# Side-chain edits in a nanobody against a HicA family toxin

The target was a type II toxin-antitoxin system HicA family toxin from an Anaerolineales bacterium.

Target sequence: MTQQEKLRRRLEQTPKTIRFEDIDRLLKAHGFQVRQPRSGSSHHFYKRGRIAVSVPRRRPYVLPIYVKLVLEAIDRAEKEANDD

Starting nanobody, numbered sequentially along the chain: QVQLVESGGGLVQAGGSLRLSCAASGFTVRIRVMAWYRQAPGKEREWVAAISASDGDTRYADSVKGRFTISRDNAKNTVYLQMNSLKPEDTAVYYCNVDALISEDYAEEYWGQGTQVTVSA

Modelled complex:
Amino acid sequence: MTQQEKLRRRLEQTPKTIRFEDIDRLLKAHGFQVRQPRSGSSHHFYKRGRIAVSVPRRRPYVLPIYVKLVLEAIDRAEKEANDD
Amino acid sequence: QVQLVESGGGLVQAGGSLRLSCAASGFTVRIRVMAWYRQAPGKEREWVAAISASDGDTRYADSVKGRFTISRDNAKNTVYLQMNSLKPEDTAVYYCNVDALISEDYAEEYWGQGTQVTVSA
Repeated sequence: MTQQEKLRRRLEQTPKTIRFEDIDRLLKAHGFQVRQPRSGSSHHFYKRGRIAVSVPRRRPYVLPIYVKLVLEAIDRAEKEANDD
Repeated sequence: QVQLVESGGGLVQAGGSLRLSCAASGFTVRIRVMAWYRQAPGKEREWVAAISASDGDTRYADSVKGRFTISRDNAKNTVYLQMNSLKPEDTAVYYCNVDALISEDYAEEYWGQGTQVTVSA
């Protein structure tokens, strides 16, 4: 199992213990590009093609509902990926 | 702009119930997530429950699972927190939190002013 697959598995299996940095790493590994948040915003914006997901940075963990949104965004982006 | 108005807090005896409401208005924006947080005196603000605006999926903190229910009124952009079997440790200020897309590339969070819930022994 690759490091990327292991990280995704953690998001799926233990969504209550996922740090923002884990989400950042997984999204980047799936080709998302990040923009820095606007002044005063906790949200980091990630985009790949026309798929976008915005994730608020929280400590120590990101809320499980955002972990779900991230996984859904990754799946949509992989489906929308054109030919290799 | 989004404005959030919480209501429904108050004083109840242990074992009682309360229903909190949070009305989101002024939304020319797409709401993604609506959530409830709470903060007891001397403690950090903690997450309680969240609901996805897109598919209605709900998630709960372990401390409230089975006792609290989050729901949303599709027609009114209002989120509710039904709190049953209340305990003194549920005493806190409860905050509504809304995560919304302001533009294609930008999301923001909005917070209500909070509503006090006090559960007497």

All structures and outcomes here were computed by a structure prediction model, and none has been tested experimentally.

## R32K, D99Y and Y106I

With R32K in CDR1 and D99Y and Y106I in CDR3, predicted affinity fell. In the starting nanobody, R32 hydrogen-bonded to the backbone of target S54, D99 to target H43 and Y66, and Y106 lay against target R38 and S41. The variant could not be placed confidently, so the responsible edit was unclear. The starting nanobody remained the working design.

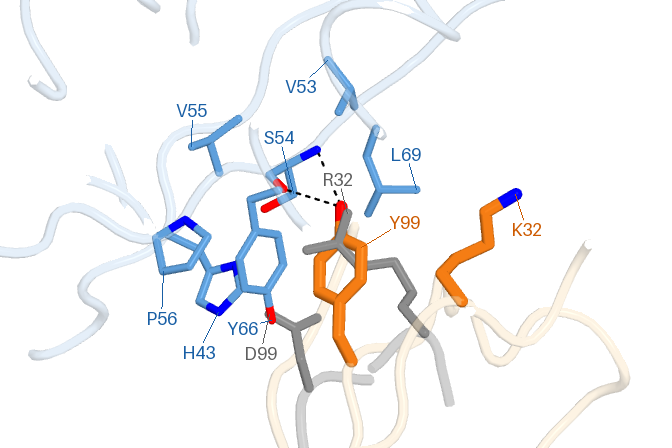
D99Y and R32K with target H43, S54 and Y66, showing old side chains in gray, new ones in orange and target residues in blue. These views use one predicted model apiece and draw its polar contacts as dashes; the text goes by what most predictions agree on, which may be fewer bonds.

## R59F

The CDR2 edit R59F was predicted to strengthen binding. The arginine had rested on target I65, with its positive charge close to that of target K68. Phenylalanine packed against P64, I65 and K68 together, although binder D57 stopped packing on K68. The ring probably fitted the nonpolar surface of this helix, including the hydrocarbon stem of the lysine, and relief of charge repulsion may have helped. F59 entered the working design.

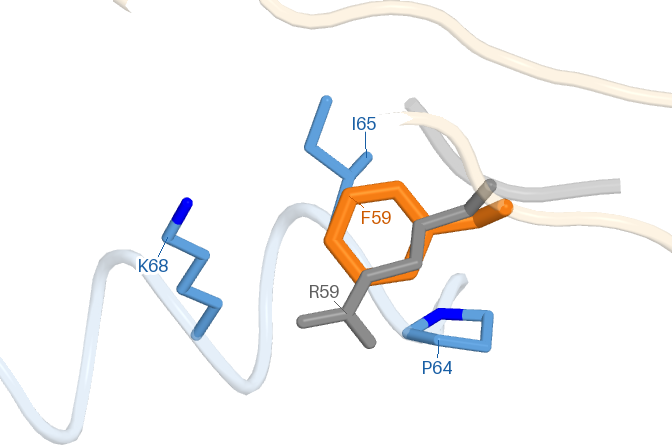
R59F with target P64, I65 and K68.

## F59R, Y106N and A107P

Combining F59R with Y106N and A107P in CDR3 gave a poorer predicted binder. R59 again sat near the like charge of target K68 and no longer covered P64. N106 hydrogen-bonded to target R38, where tyrosine now had no stable contact, and P107 packed on target F45 and S54 in place of alanine's contact with H43. Binder E109 lost its salt bridge to target R58. Reversing the previous edit was a plausible cause, though not isolated, and the variant was dropped.

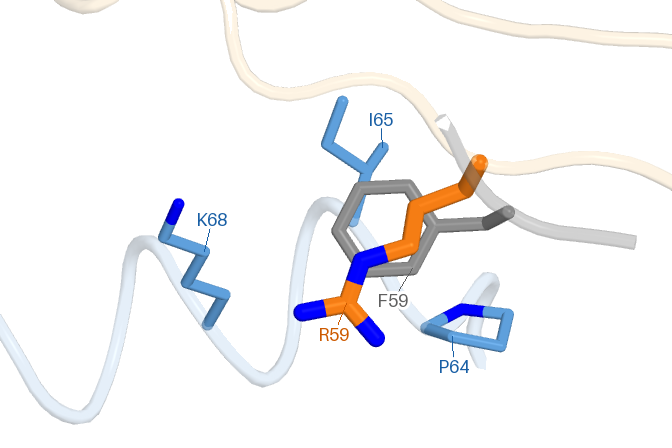
F59R with target P64, I65 and K68.

## I51H, F59A and N97R

Predicted affinity dropped sharply with I51H and F59A in CDR2 and N97R in CDR3. Binder I51 and N97 had only grazed target I65 and R58, respectively, while alanine removed the ring covering target P64, I65 and K68. Arginine at 97 might also have repelled R58. No reliable complex emerged to test these ideas, and the working design stood.

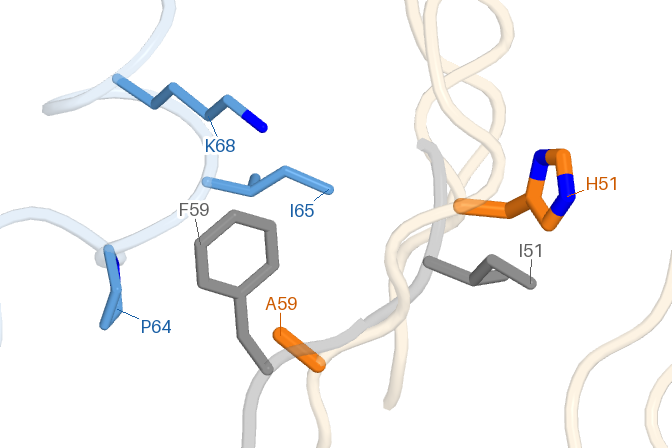
F59A and I51H with target P64, I65 and K68.

## D57E, D99V and E104L

The variant carrying D57E in CDR2 with D99V and E104L in CDR3 was a better predicted binder. The longer E57 kept the salt bridge to target K68 and also packed against it. V99 rested on target H43, giving up aspartate's hydrogen bonds to H43 and Y66. Where E104 had only brushed target K47, L104 packed on target R50 and hydrogen-bonded to K47 through the backbone.

The nanobody also shifted on the target. Binder S52 met K68, while binder R30 and R32 approached the like charge of target R76. Binder R32, Y37 and W47 lost their contacts with target S54, R58 and P64, respectively. Added packing may have outweighed the lost hydrogen bonds, but no single edit could be credited. All three were carried forward.

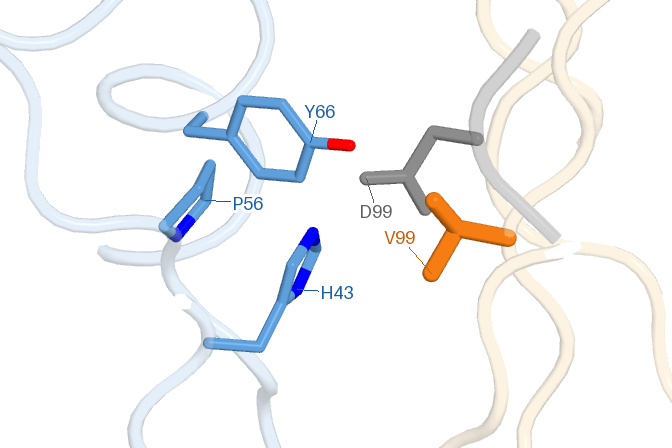
D99V with target H43, P56 and Y66.

## V33E and S52H

V33E in CDR1 together with S52H in CDR2 was expected to reduce affinity greatly. V33 had packed on target I65 and Y66, and binder S52 on target K68. A charge against that hydrophobic patch, or a bulky ring in place of serine, could each have been disruptive. The variant's position on the target was uncertain, and neither edit was kept.

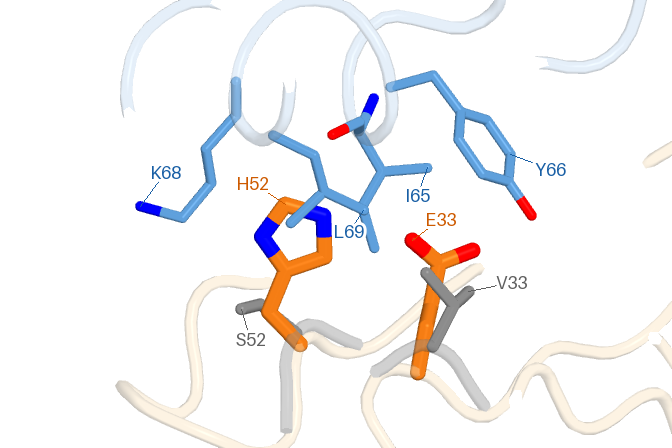
V33E and S52H laid onto the earlier design's pose, with target I65, Y66 and K68.

## F59N

On its own, F59N lowered predicted affinity steeply. Phenylalanine's packing on target P64, I65 and K68 gave way to a complex that could not be modelled with confidence. A short polar amide was probably a poor cover for this surface, and simply lacking a positive charge was evidently not enough. The working design kept F59.

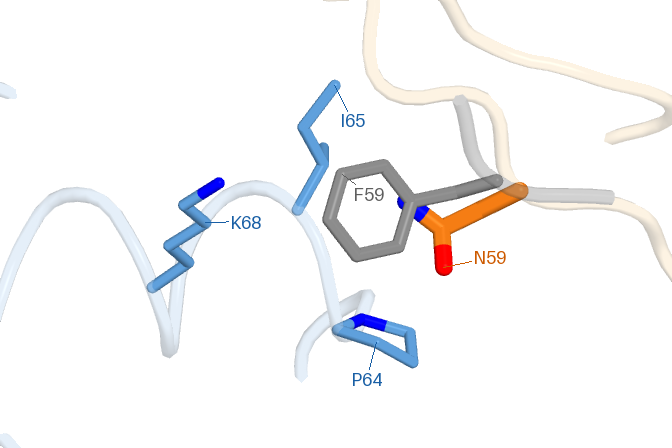
F59N with target P64, I65 and K68.

## R32D, S54R and F59L

R32D in CDR1, with S54R and F59L in CDR2, produced a much poorer predicted binder. On charge alone, the first two looked reasonable: binder R32 lay near target R76, and binder S54 was at the edge of target E72. Leucine, however, replaced the flat ring on target P64, I65 and K68 with a branched chain. Without a dependable pose the effects could not be separated, and all three were discarded.

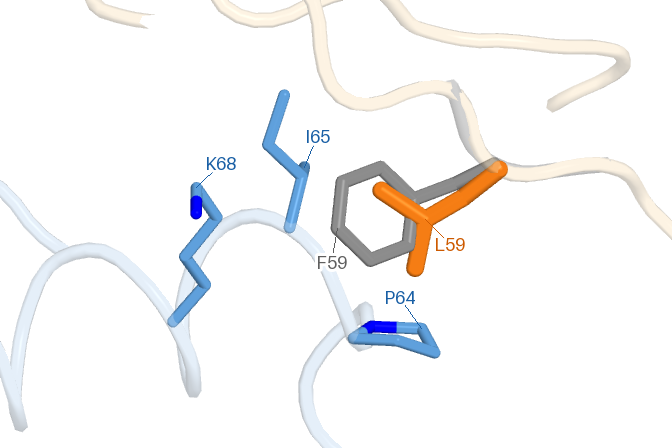
F59L laid onto the earlier design's pose, with target P64, I65 and K68.

## D55S, A107P and E108D

A large decrease in predicted affinity followed D55S in CDR2 with A107P and E108D in CDR3. D55 had formed a salt bridge with target K68, despite lying near the like charge of E72, whereas serine made no lasting contact. P107 added target S54 to alanine's contact with F45, and D108 preserved the salt bridge to target R38. Binder S52 came off K68, and L104 lost its hydrogen bond to target K47. A looser hold on K68 may have contributed. The working design was unchanged.

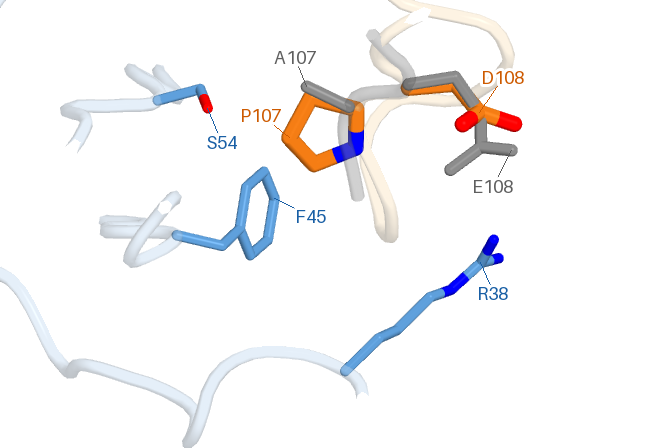
A107P and E108D with target R38, F45 and S54.

## D55V and A107Q

Pairing D55V with A107Q was predicted to weaken binding considerably. Valine could not replace the salt bridge to target K68, and glutamine put a longer polar chain where alanine had met target F45. Either might have mattered, since no trustworthy pose was obtained. Both were rejected.

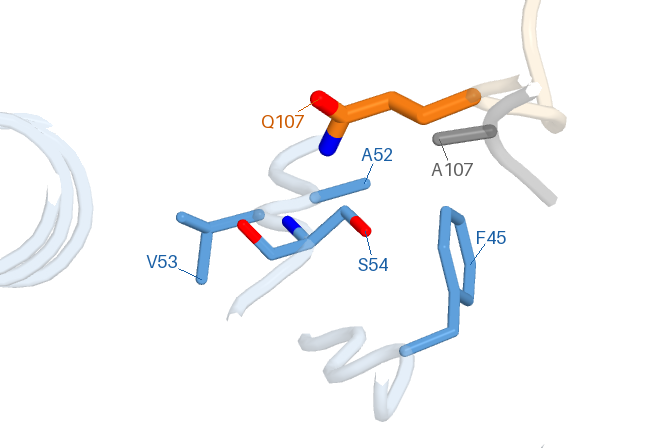
A107Q laid onto the earlier design's pose, with target F45, A52 and S54.

## A50L, S54A and E57V

Three CDR2 edits, A50L, S54A and E57V, sent predicted affinity far down. Leucine added bulk where A50 touched target I65, alanine removed binder S54's hydroxyl near target E72, and valine removed the charge that paired E57 with target K68. Crowding and lost charge pairing were both possible, but the complex was too uncertain to tell. None was retained.

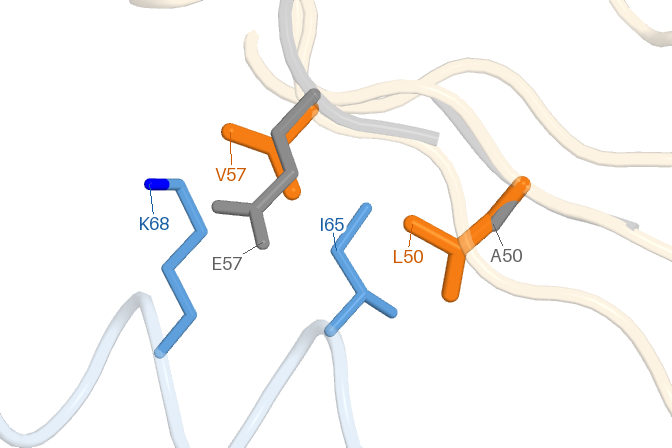
A50L and E57V laid onto the earlier design's pose, with target I65 and K68.

## A107L

Predicted affinity decreased with A107L alone. Leucine kept the contact with target F45 and reached target S54, but nearby binder L104 lost both its hydrogen bond to target K47 and its packing on R50. The larger side chain apparently gained local contact at the expense of the rest of CDR3. Alanine stayed.

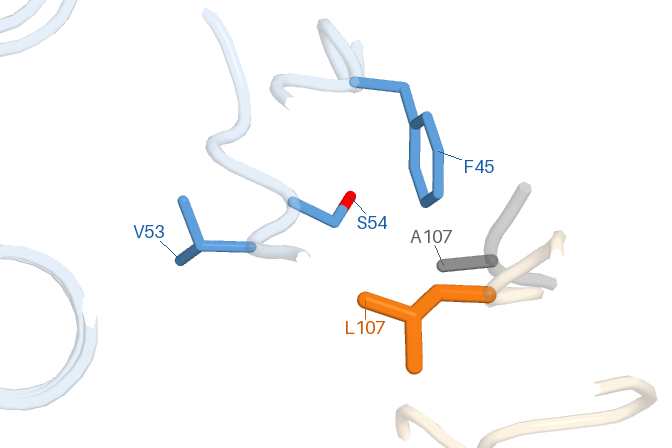
A107L with target F45 and S54.

## F59N and L101Y

F59N with the CDR3 edit L101Y made a far poorer predicted binder. L101 had only lightly touched target F45 and A52, and the variant had no well-defined pose. Because F59N had already caused a steep fall by itself, this said little about tyrosine beyond its failure to compensate. The working design stood.

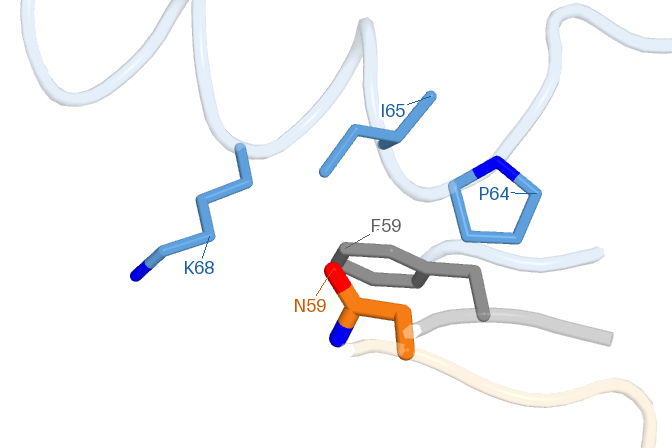
F59N with target P64, I65 and K68.

## F59M

The single edit F59M was expected to reduce affinity substantially. Methionine packed on the same target residues as phenylalanine, P64, I65 and K68, so the local contacts did not explain the result. Elsewhere, binder S52 left K68 and L104 left target R50. A flexible chain may have seated the nanobody less firmly than a rigid ring. F59 was kept.

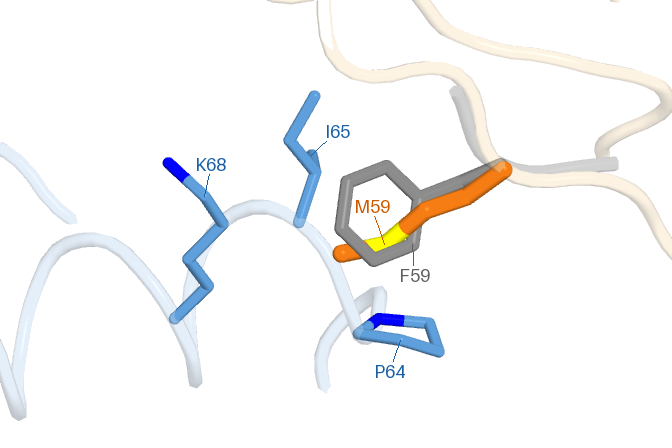
F59M with target P64, I65 and K68.

## A50M

Predicted affinity fell a long way with A50M. Methionine retained alanine's contact with target I65 and added L63, so contacts alone did not account for the fall. Taken with the variant containing A50L, this suggested that there was room for only a small side chain. The edit was dropped.

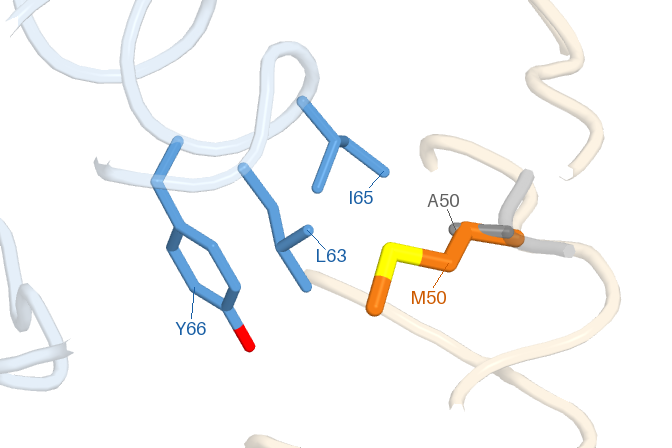
A50M with target L63, I65 and Y66.

## S52A and D105Q

With S52A in CDR2 and D105Q in CDR3, predicted affinity rose. Binder A52 packed on target I65 as well as K68, and binder S54 gained a hydrogen bond to target E72. Q105 kept the backbone hydrogen bond to target R35 but gave up aspartate's salt bridge to K47. Binder L104, A107 and E109 also lost contacts with target K47, F45 and H43, respectively. A small nonpolar residue may have settled CDR2 more snugly on the helix, although the two edits were not tested separately. Both joined the working design.

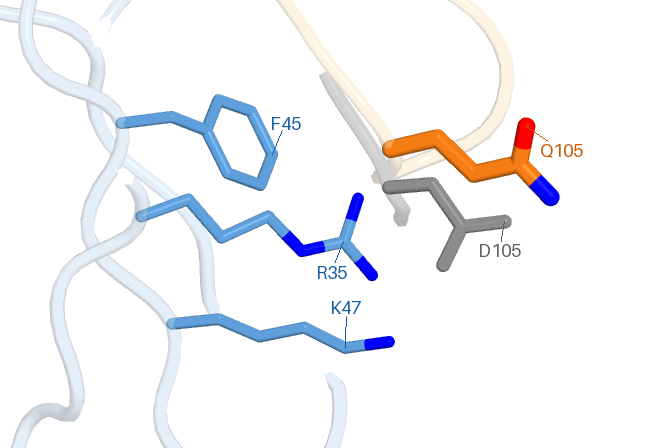
D105Q with target R35, F45 and K47.

## F59R and Q105D

Restoring two starting residues with F59R and Q105D was predicted to weaken binding greatly. R59 still packed on target P64, I65 and K68, and D105 added salt bridges to target R35 and K47. However, binder A52 lost target K68, L101 lost target A52, and L104 lost target R50. The new charge pairs apparently did not offset this lost packing, and the variant was set aside.

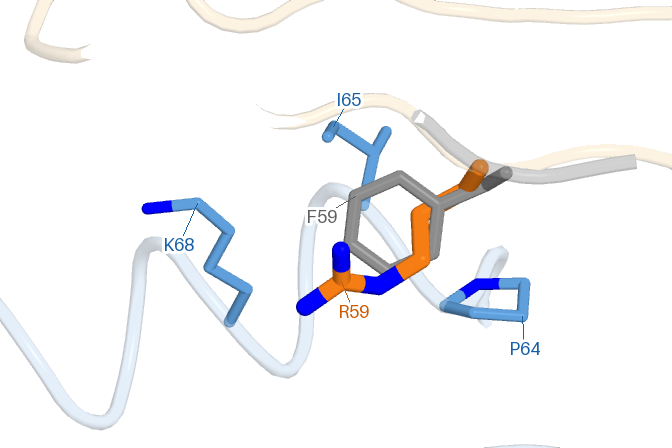
F59R with target P64, I65 and K68.

## D55W, F59W and E108V

D55W and F59W in CDR2, with E108V in CDR3, brought a severe fall in predicted affinity. The edits removed the acids paired with target K68 and R38 and enlarged the ring lying on P64, I65 and K68. No convincing pose resulted, so tryptophan at 59 could not be judged alone. None was adopted.

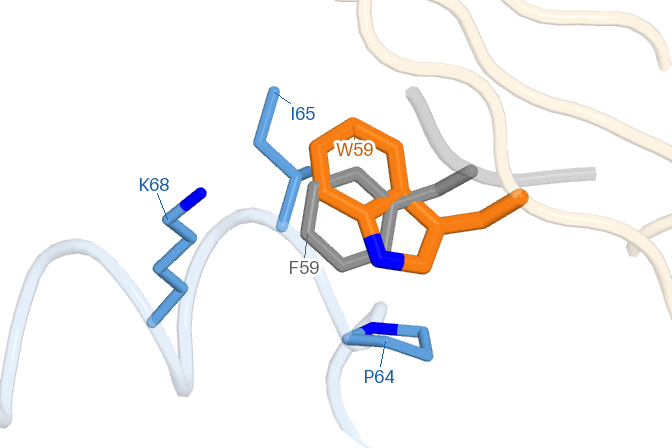
F59W with target P64, I65 and K68.

## The final design

The best design overall carried S52A, D57E, R59F, D99V, E104L and D105Q. It was a far better predicted binder than the starting nanobody, and its interface was modelled confidently.

Final sequence: QVQLVESGGGLVQAGGSLRLSCAASGFTVRIRVMAWYRQAPGKEREWVAAIAASDGETFYADSVKGRFTISRDNAKNTVYLQMNSLKPEDTAVYYCNVVALISLQYAEEYWGQGTQVTVSA

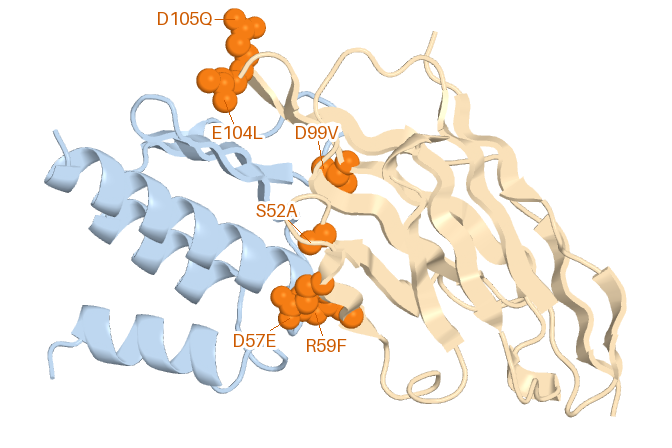
The whole final complex, with the target in pale blue, the binder in pale orange and side chains that differ from the start as orange spheres.

## What this target wants from a binder

The predictions favored close nonpolar packing on target L63, P64, I65, Y66 and K68, supplied by binder V33, W47, A50, A52 and F59. The clearest preference was for phenylalanine at 59, which outperformed arginine, asparagine and methionine in single edits. Small side chains were favored at 50 and, less certainly, at 52.

Around this patch, acidic binder residues met basic target residues: D55 and E57 with K68, E108 with R38, and D62 with K16. Every variant that removed the charge at 55, 57 or 108 was a much poorer predicted binder, though each carried other edits too.

In CDR3, the favored design placed aliphatic V99, L101 and L104 on target H43, A52 and R50, respectively, with Y106 on R38 and neutral Q105 beside R35. Alanine was preferred at 107.

The predictions argued against replacing F59, adding bulk at 50 or 107, and stripping the acids around target K68. They also cautioned against judging an edit by its new contacts, which often came with losses elsewhere in the interface.